The target is a GatB/YqeY domain-containing protein from Synergistales.

Target sequence: MIDLEKRISGDLLAAMKEKKEMELSSLRMLKAEFQRAKTEKGHAGELTEDEVVSLVQRLVKQRREAADQYTAVGAGERAAQELKEALFLETYLPEQLSDEELGQIVEEAGAFAKAAGPKDMGRVMGRVMTAVKGRADGKRVKARVQEYLQSLEE

Starting binder sequence: SREAALVALVDTYEAFVREKDRISNLYEELKRRRDQSDSDAIEAGIESLKSALKQAPPILRTLAKLIEAL

Predicted structure:
């Protein structure tokens, strides 16, 4: 299994050699995000695969927000450029789960763990995180598991 | 290593330049909208600029740390 961070570093070098300016610029932004995360207080200095995926997801969101900002001020060509970069960065992410797919995984994990309510959060959350394997970010998973567990109390 | 720190510095600096350029572009669009007296577009531009300005300080802090490490 090849490390996503190493793949991104290799692709950056390739983009530089091939003079693919959009890809180079996007990958440099990713490397800057990785460096920031590695140097945050309390961090061990290496990123887990899940952390790398989360940082890629964060940058994709930022590119889409930048496109919205440019659209709001009438800068459509710049907005389109930001969207192209978002699409490029998304190629590093596994295919994301739909809300239905995530809900099904959560229900299956809850049934397996025999969850009865919010006190079971840790057991269900752990199982769901293993099953999604980066196809849904942790905040999204947590929100869905919380919703599921609350529904059991009804 | 020092070489890895220099590579990280280059990458982080280019990311900062990218954000600086975005802030500059948003400012120029705000100026243009002010000259046209389009108050809804002016408000949208101010909010966009505020949002963009929030993202520059973390990049600068990372740059400072990398420079101190050299």
């Amino acid at each position: 299994m090849i490390d996503l961070e190493k793949r991104i570093s290799g692709d950056l070098l390739a983009a530089m050699k091939e003079k693919k300016e959009m890809e180079l610029s996007s990958l440099r932004m990713l490397k800057a995000e990785f460096q920031r995360a590695k140097t945050e207080k309390g961090h061990a200095g290496e990123l887990t695969e899940d952390e790398v995926v989360s940082l890629v997801q964060r940058l994709v969101k930022q590119r889409r927000e930048a496109a919205d900002q440019y659209t709001a001020v009438g800068a459509g060509e710049r907005a389109a450029q930001e969207l192209k970069e978002a699409l490029f960065l998304e190629t590093y992410l596994p295919e994301q789960l739909s809300d239905e797919e995530l809900g099904q995984i959560v229900e299956e994990a809850g049934a397996f763990a025999k969850a009865a309510g919010p006190k079971d959060m840790g057991r269900v959350m752990g199982r769901v995180m293993t099953a999604v394997k980066g196809r849904a970010d942790g905040k999204r998973v947590k929100a869905r598991v919380q919703e599921y567990l609350q529904s059991l109390e009804e | 290593s020092r070489e890895a720190a220099l590579v990280a510095l280059v990458d982080t600096y280019e990311a900062f330049v990218r954000e600086k350029d975005r802030i500059s572009n948003l400012y120029e669009e705000l100026k243009r909208r002010r000259d046209q007296s389009d108050s809804d577009a002016i408000e949208a531009g101010i909010e966009s600029l505020k949002s963009a300005l929030k993202q520059a300080p973390p990049i600068l802090r990372t740059l400072a740390k990398l420079i101190e490490a050299l």

All structures and changes in binding described here come from computation, and none has been measured.

In trial 1, predicted binding after Arg18→Phe is reduced relative to the starting design, which serves as the reference until a variant improves on it. Arg18, in binder helix 1, forms salt bridges with target Glu82 and Glu85, hydrogen-bonds to Ser25 and rests against Met29, although it lies near the like-charged Arg63. The variant cannot be placed reliably on the target. A phenyl ring cannot supply those polar interactions, which may explain the loss.

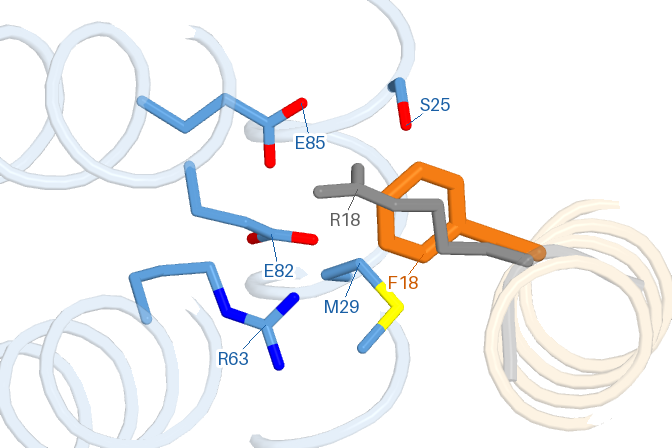
Arg18→Phe near target Ser25, Met29, Arg63, Glu82 and Glu85, with the old side chain in gray, the new one in orange and target residues in blue. In every panel, a dashed line is a polar contact in that particular model; only those that persist from model to model count as bonds in the text.

When Glu14→Asp is introduced into the reference in trial 2, modelled binding declines. Glu14, in helix 1, lies against target Arg28, whereas the variant has no dependable pose. Aspartate keeps the charge but is one methylene shorter, so reach may matter here.

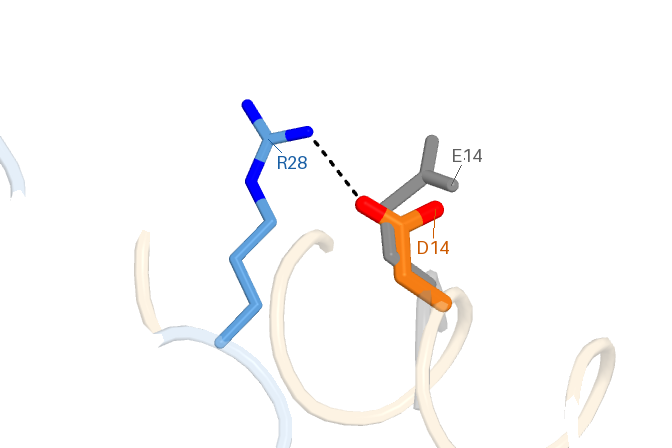
Glu14→Asp beside target Arg28.

As a result of Glu14→Arg in trial 3, predicted affinity decreases. The pose is again uncertain. Arginine has ample length but would bring a positive charge toward target Arg28. Together, the two substitutions suggest that this design benefits from both the size and the charge of glutamate.

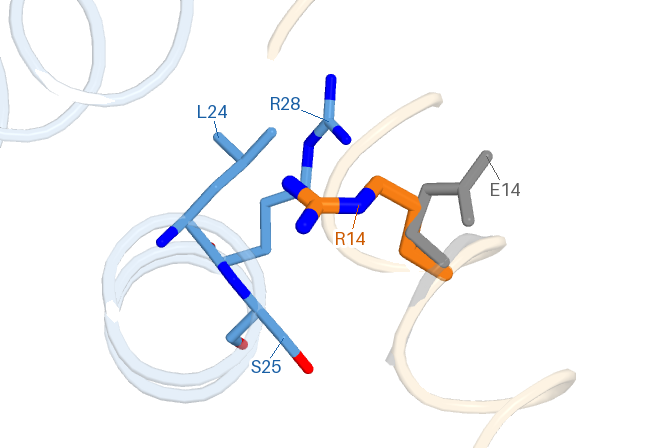
Glu14→Arg, laid onto the earlier pose, with target Leu24, Ser25 and Arg28.

Trial 4 alters the binder by Ser48→Leu, and binding is expected to be impaired. Ser48, in helix 2, sits against target Gln69. A larger, nonpolar side chain may fit poorly beside that amide, but the model offers no firm pose in which to check this.

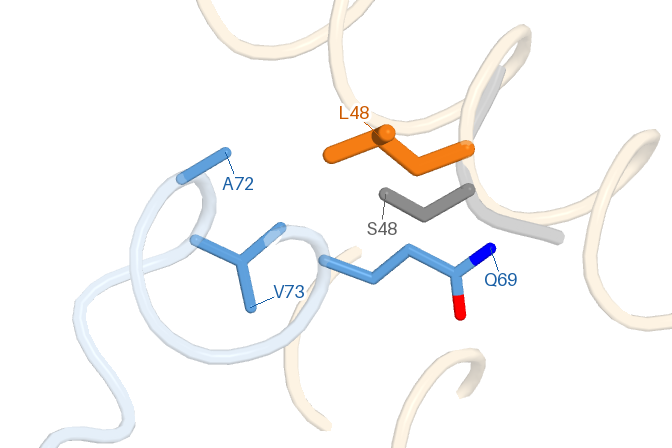
Ser48→Leu near target Gln69, Ala72 and Val73.

In trial 5, Ala8→Gln gives essentially no change in predicted binding. In helix 1, the packing of alanine against target Gln35 gives way to a hydrogen bond with the same residue. Meanwhile, binder Lys65 loses its hydrogen bond to the backbone of target Thr39. Gain and loss may cancel, and the reference keeps Ala8.

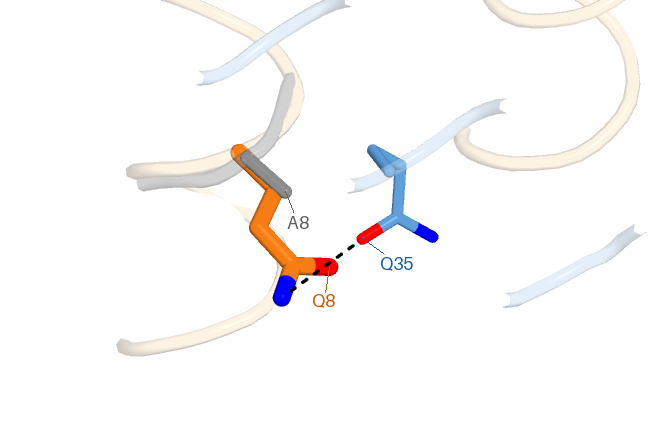
Ala8→Gln beside target Gln35.

Computed binding after Arg18→Lys + Lys65→Arg, in trial 6, is reduced. Both changes preserve charge, yet no convincing pose emerges. Lysine may be unable to span target Ser25, Glu82 and Glu85 as the broad guanidinium of Arg18 does, or arginine may disturb the bond from position 65 in helix 2 to the target's Thr39 backbone. The two effects cannot be separated.

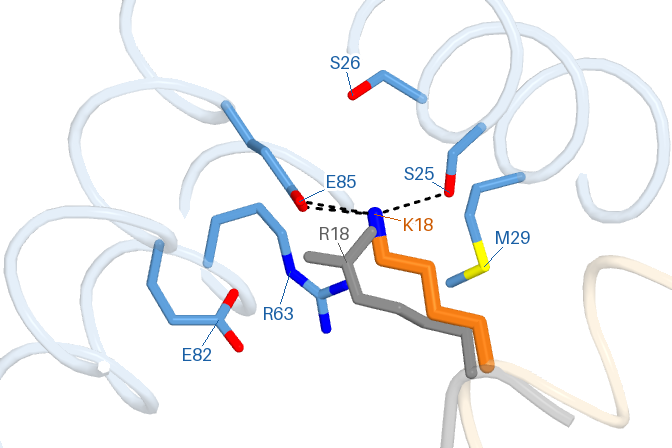
Arg18→Lys with target Ser25, Met29, Arg63, Glu82 and Glu85.

When Pro58→Tyr is introduced in trial 7, predicted binding declines sharply. Pro58, in helix 2, only grazes target Arg36, and the variant's placement is unresolved. So light a contact does not explain the size of the loss. The bulky ring may crowd the interface, or proline may help shape the helix.

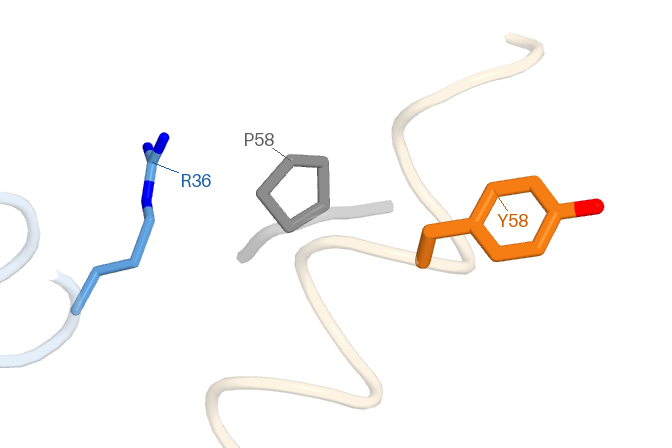
Pro58→Tyr, laid onto the earlier pose, beside target Arg36.

As a result of Ala52→Arg in trial 8, predicted affinity increases greatly, and the variant becomes the reference. Ala52, in helix 2, makes only marginal contact with target Gln69, whereas arginine extends to lie against Gln62, despite the nearby positive charge of Arg63. The binder also shifts. Its Phe16 and Glu19 take over from Ala15 against target Met29, Ala15 replaces Glu14 against target Arg28, and Asp11 leaves target Lys31. The benefit probably reflects this reseating as well as the longer side chain's own contact.

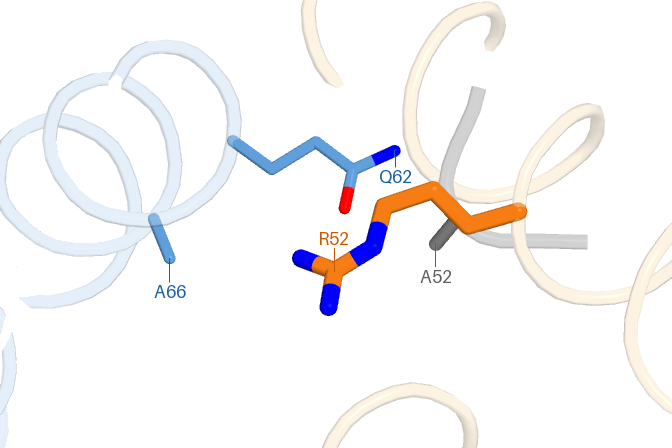
Ala52→Arg with target Gln62 and Ala66, the old binder laid onto the new pose.

Trial 9 applies Asp11→Glu + Glu19→Arg, both in helix 1, and a severe impairment of binding is predicted. In the reference, Asp11 pairs with target Arg28, while Glu19 touches target Met29 and pairs with Arg63, close to the like-charged Glu82. The variant has no reliable pose. Reversing the charge that faces Arg63 is chemically the more drastic change, but this trial alone cannot assign the loss.

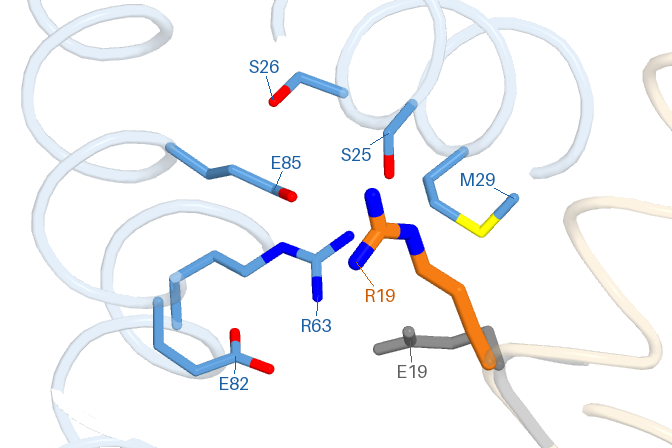
Glu19→Arg, laid onto the earlier pose, with target Met29, Arg63, Glu82 and Glu85.

With Thr62→Ser, trial 10 yields a binder predicted to match the reference. Serine in helix 2 retains the hydrogen bond to target Thr39 and the contact with Gln35, but not that with Arg36. Binder Pro58 also leaves Arg36, while binder Thr12 meets target Lys31. The threonine methyl appears dispensable, though the change is not carried forward.

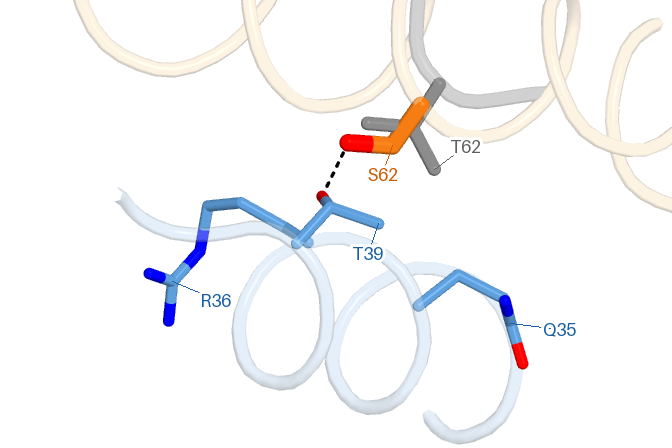
Thr62→Ser with target Gln35, Arg36 and Thr39.

Predicted binding after Leu49→Arg, in trial 11, is strongly reduced. Leu49, in helix 2, lies against target Gln69, and arginine hydrogen-bonds to it instead. Binder Arg22 moves from near target Arg78 to near Arg63 and gains salt bridges with Glu82 and Glu85. However, binder Glu29 loses contact with target Val73, and binder Ser48 its hydrogen bond to target Glu65. The new polar interactions apparently do not make up for the snug fit around leucine.

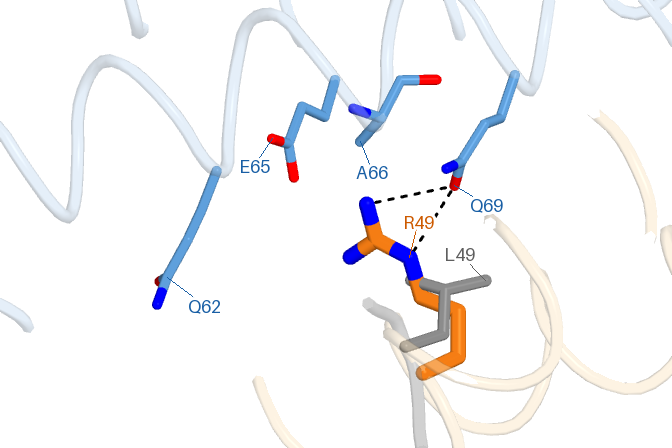
Leu49→Arg among target Gln62, Glu65, Ala66 and Gln69.

When Phe16→Tyr + Asn25→Thr is introduced in trial 12, modelled binding improves, and both helix 1 changes enter the reference. Tyrosine keeps the aromatic contact with target Met29 and extends it to Ala32. At this stage, neither asparagine nor threonine at position 25 touches the target consistently. Broader coverage by the ring is a plausible explanation, but neither change is tested alone.

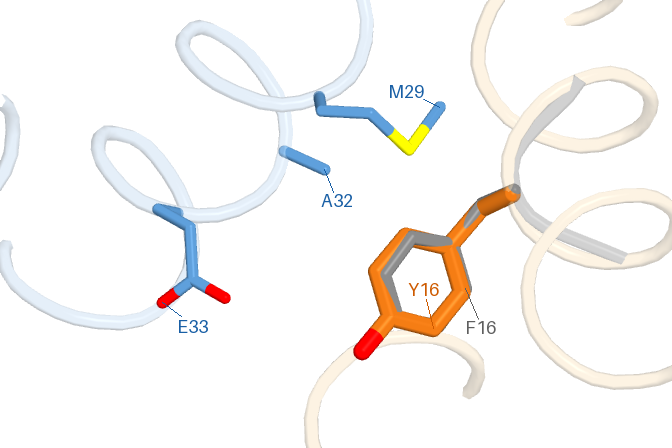
Phe16→Tyr with target Met29, Ala32 and Glu33.

As a result of Arg22→Ser in trial 13, computed affinity decreases steeply. The only notable feature of Arg22, in helix 1 of this reference, is its proximity to the like-charged target Arg78. Serine just brushes target Tyr70 and Arg78. These contacts do not account for the loss, although a short side chain would forfeit the reach to target Glu82 and Glu85 that Arg22 shows in trial 11.

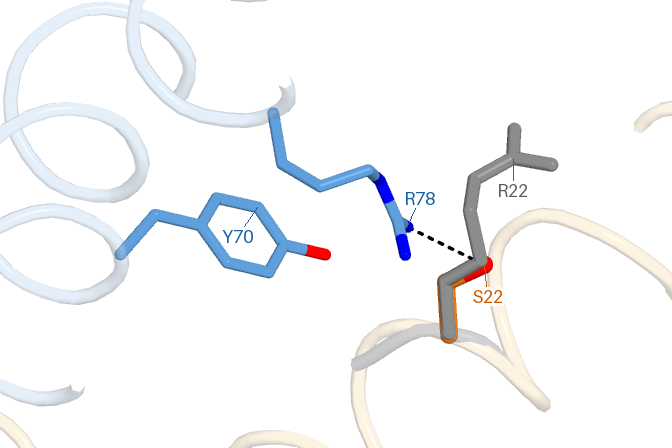
Arg22→Ser near target Tyr70 and Arg78.

Trial 14 makes the single change Asp11→Glu, with no net effect on predicted binding. Glutamate keeps the salt bridge to target Arg28 but no longer packs against it, and binder Ala8 gains a contact with target Met16. Asp11 is retained. This tolerance points to Glu19→Arg as the likelier cause of the loss in trial 9, although the reference has since changed.

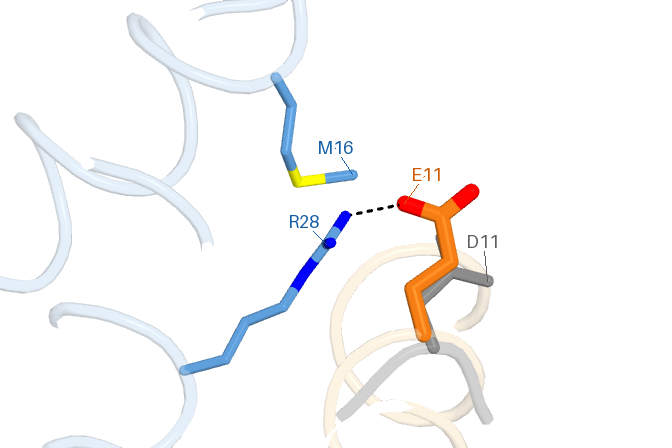
Asp11→Glu with target Met16 and Arg28.

In trial 15, Arg33→His gives a binder predicted to be better, and it becomes the reference. Arg33, in helix 1, hydrogen-bonds to the backbone of target Ala72. Histidine bonds to the backbone of Val73 instead and also packs against that residue, a dual role suited to a compact polar ring. As the pose shifts, binder Thr12 meets target Gln35, Ala15 moves from target Arg28 to Met29, and Tyr16 hydrogen-bonds to target Glu33. Binder Glu19 also moves clear of target Glu82. These gains seem to outweigh the loss of the salt bridge between binder Asp11 and target Arg28.

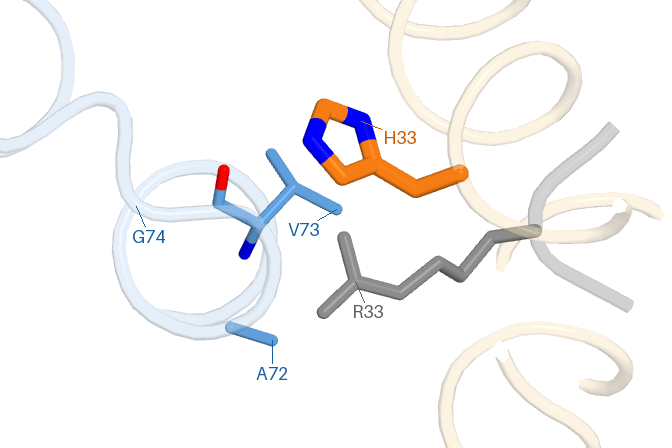
Arg33→His with target Ala72, Val73 and Gly74.

Modelled binding after Arg22→Leu + Leu66→Glu, in trial 16, is greatly reduced. Arg22 now lies along target Arg63 and forms salt bridges with Glu82 and Glu85, whereas leucine scarcely reaches Tyr70 and Arg78. In helix 2, Glu66 trades a faint contact with target Thr39 for packing and a hydrogen bond with Gln35. The binder shifts, separating its Thr12, Ala15 and Tyr16 from target Gln35, Met29 and Arg36, respectively. Removal of Arg22 would fit the result of trial 13, but a contribution from Glu66 cannot be excluded.

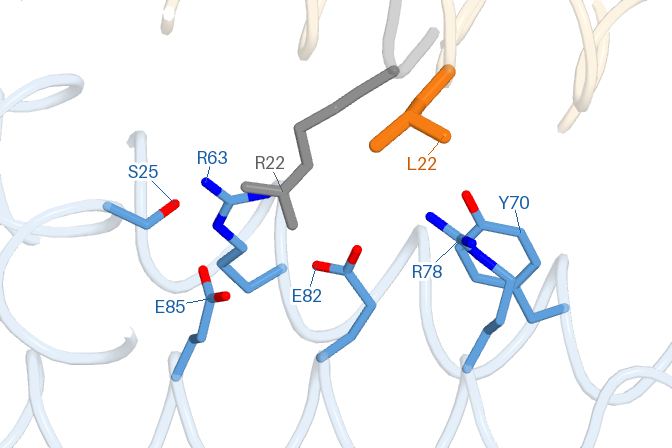
Arg22→Leu with target Arg63, Tyr70, Arg78, Glu82 and Glu85.

When Leu26→Glu is introduced in trial 17, predicted binding declines markedly. Leu26, in helix 1, nestles among target Ala66, Gln69 and Tyr70. Glutamate keeps only Tyr70, adding a hydrogen bond to it. In the shifted pose, binder Asp11 and Glu29 form salt bridges with target Arg28 and Arg78, respectively, but the contacts that Thr12, Ala15 and Tyr16 gained in trial 15 are lost. A carboxylate seems ill suited to a site that leucine fills by nonpolar packing.

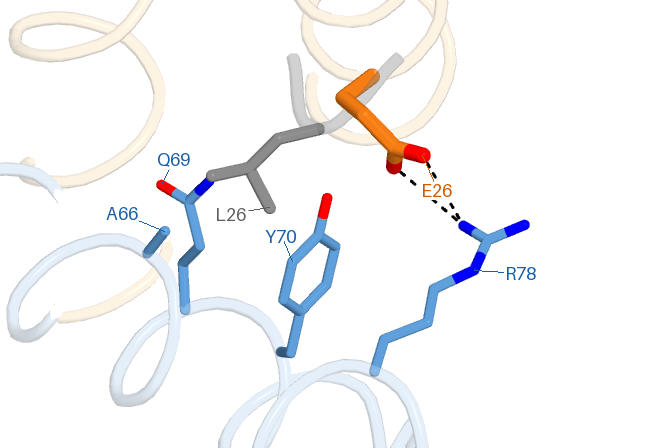
Leu26→Glu among target Ala66, Gln69, Tyr70 and Arg78.

With Thr12→Ser in trial 18, computed affinity holds. Threonine in helix 1 touches target Ala32 and Gln35, while serine touches only Ala32. Binder Tyr16 exchanges packing on target Arg36 for packing on Glu33. The methyl group appears to contribute little, and the reference keeps Thr12.

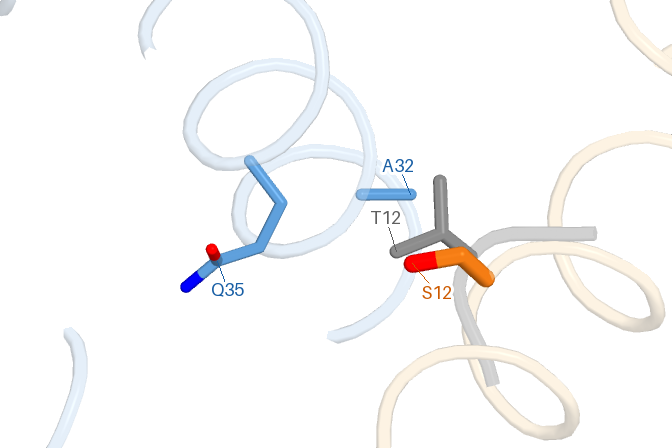
Thr12→Ser with target Ala32 and Gln35.

The best design overall is that of trial 15, which carries Phe16→Tyr + Asn25→Thr + Arg33→His + Ala52→Arg. It is predicted to bind far better than the starting design, and its interface is modelled with confidence.

Final binder sequence: SREAALVALVDTYEAYVREKDRISTLYEELKRHRDQSDSDAIEAGIESLKSRLKQAPPILRTLAKLIEAL

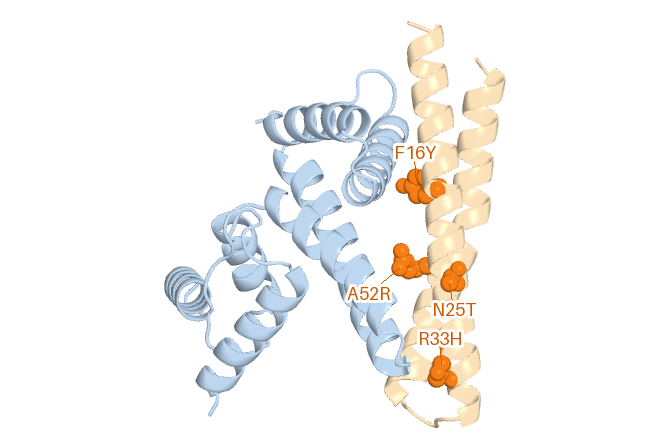
The final complex, with the target in pale blue, the binder in pale orange and side chains that differ from the start as orange spheres.

The predictions favor a binder whose helix 1 combines close packing with matched charges along the target's helices. Position 16 suits an aromatic residue, with tyrosine covering target Met29, Ala32 and Arg36 and hydrogen-bonding to Glu33 and Arg36. Position 26 favors a nonpolar side chain against target Ala66, Gln69 and Tyr70, and position 33 a histidine that engages Val73 and its backbone. Between these packing sites, an acid at position 19 pairs with target Arg63, and arginine at 22 reaches Glu82 and Glu85. In helix 2, the favored residues are arginine at 52, reaching target Gln62, and leucine at 49.

Conservative changes at binder positions 11, 12 and 62, and glutamine at 8, make little predicted difference. The models disfavor charged replacements for Leu26 or Leu49, shortening Arg22, greater bulk at Ser48 or Pro58, and probably charge reversal at Glu19. Replacing Glu14 or Arg18 is also unfavorable, although this is tested only in the starting design. An added hydrogen bond or salt bridge is not expected to help if it comes at the cost of the surrounding packing.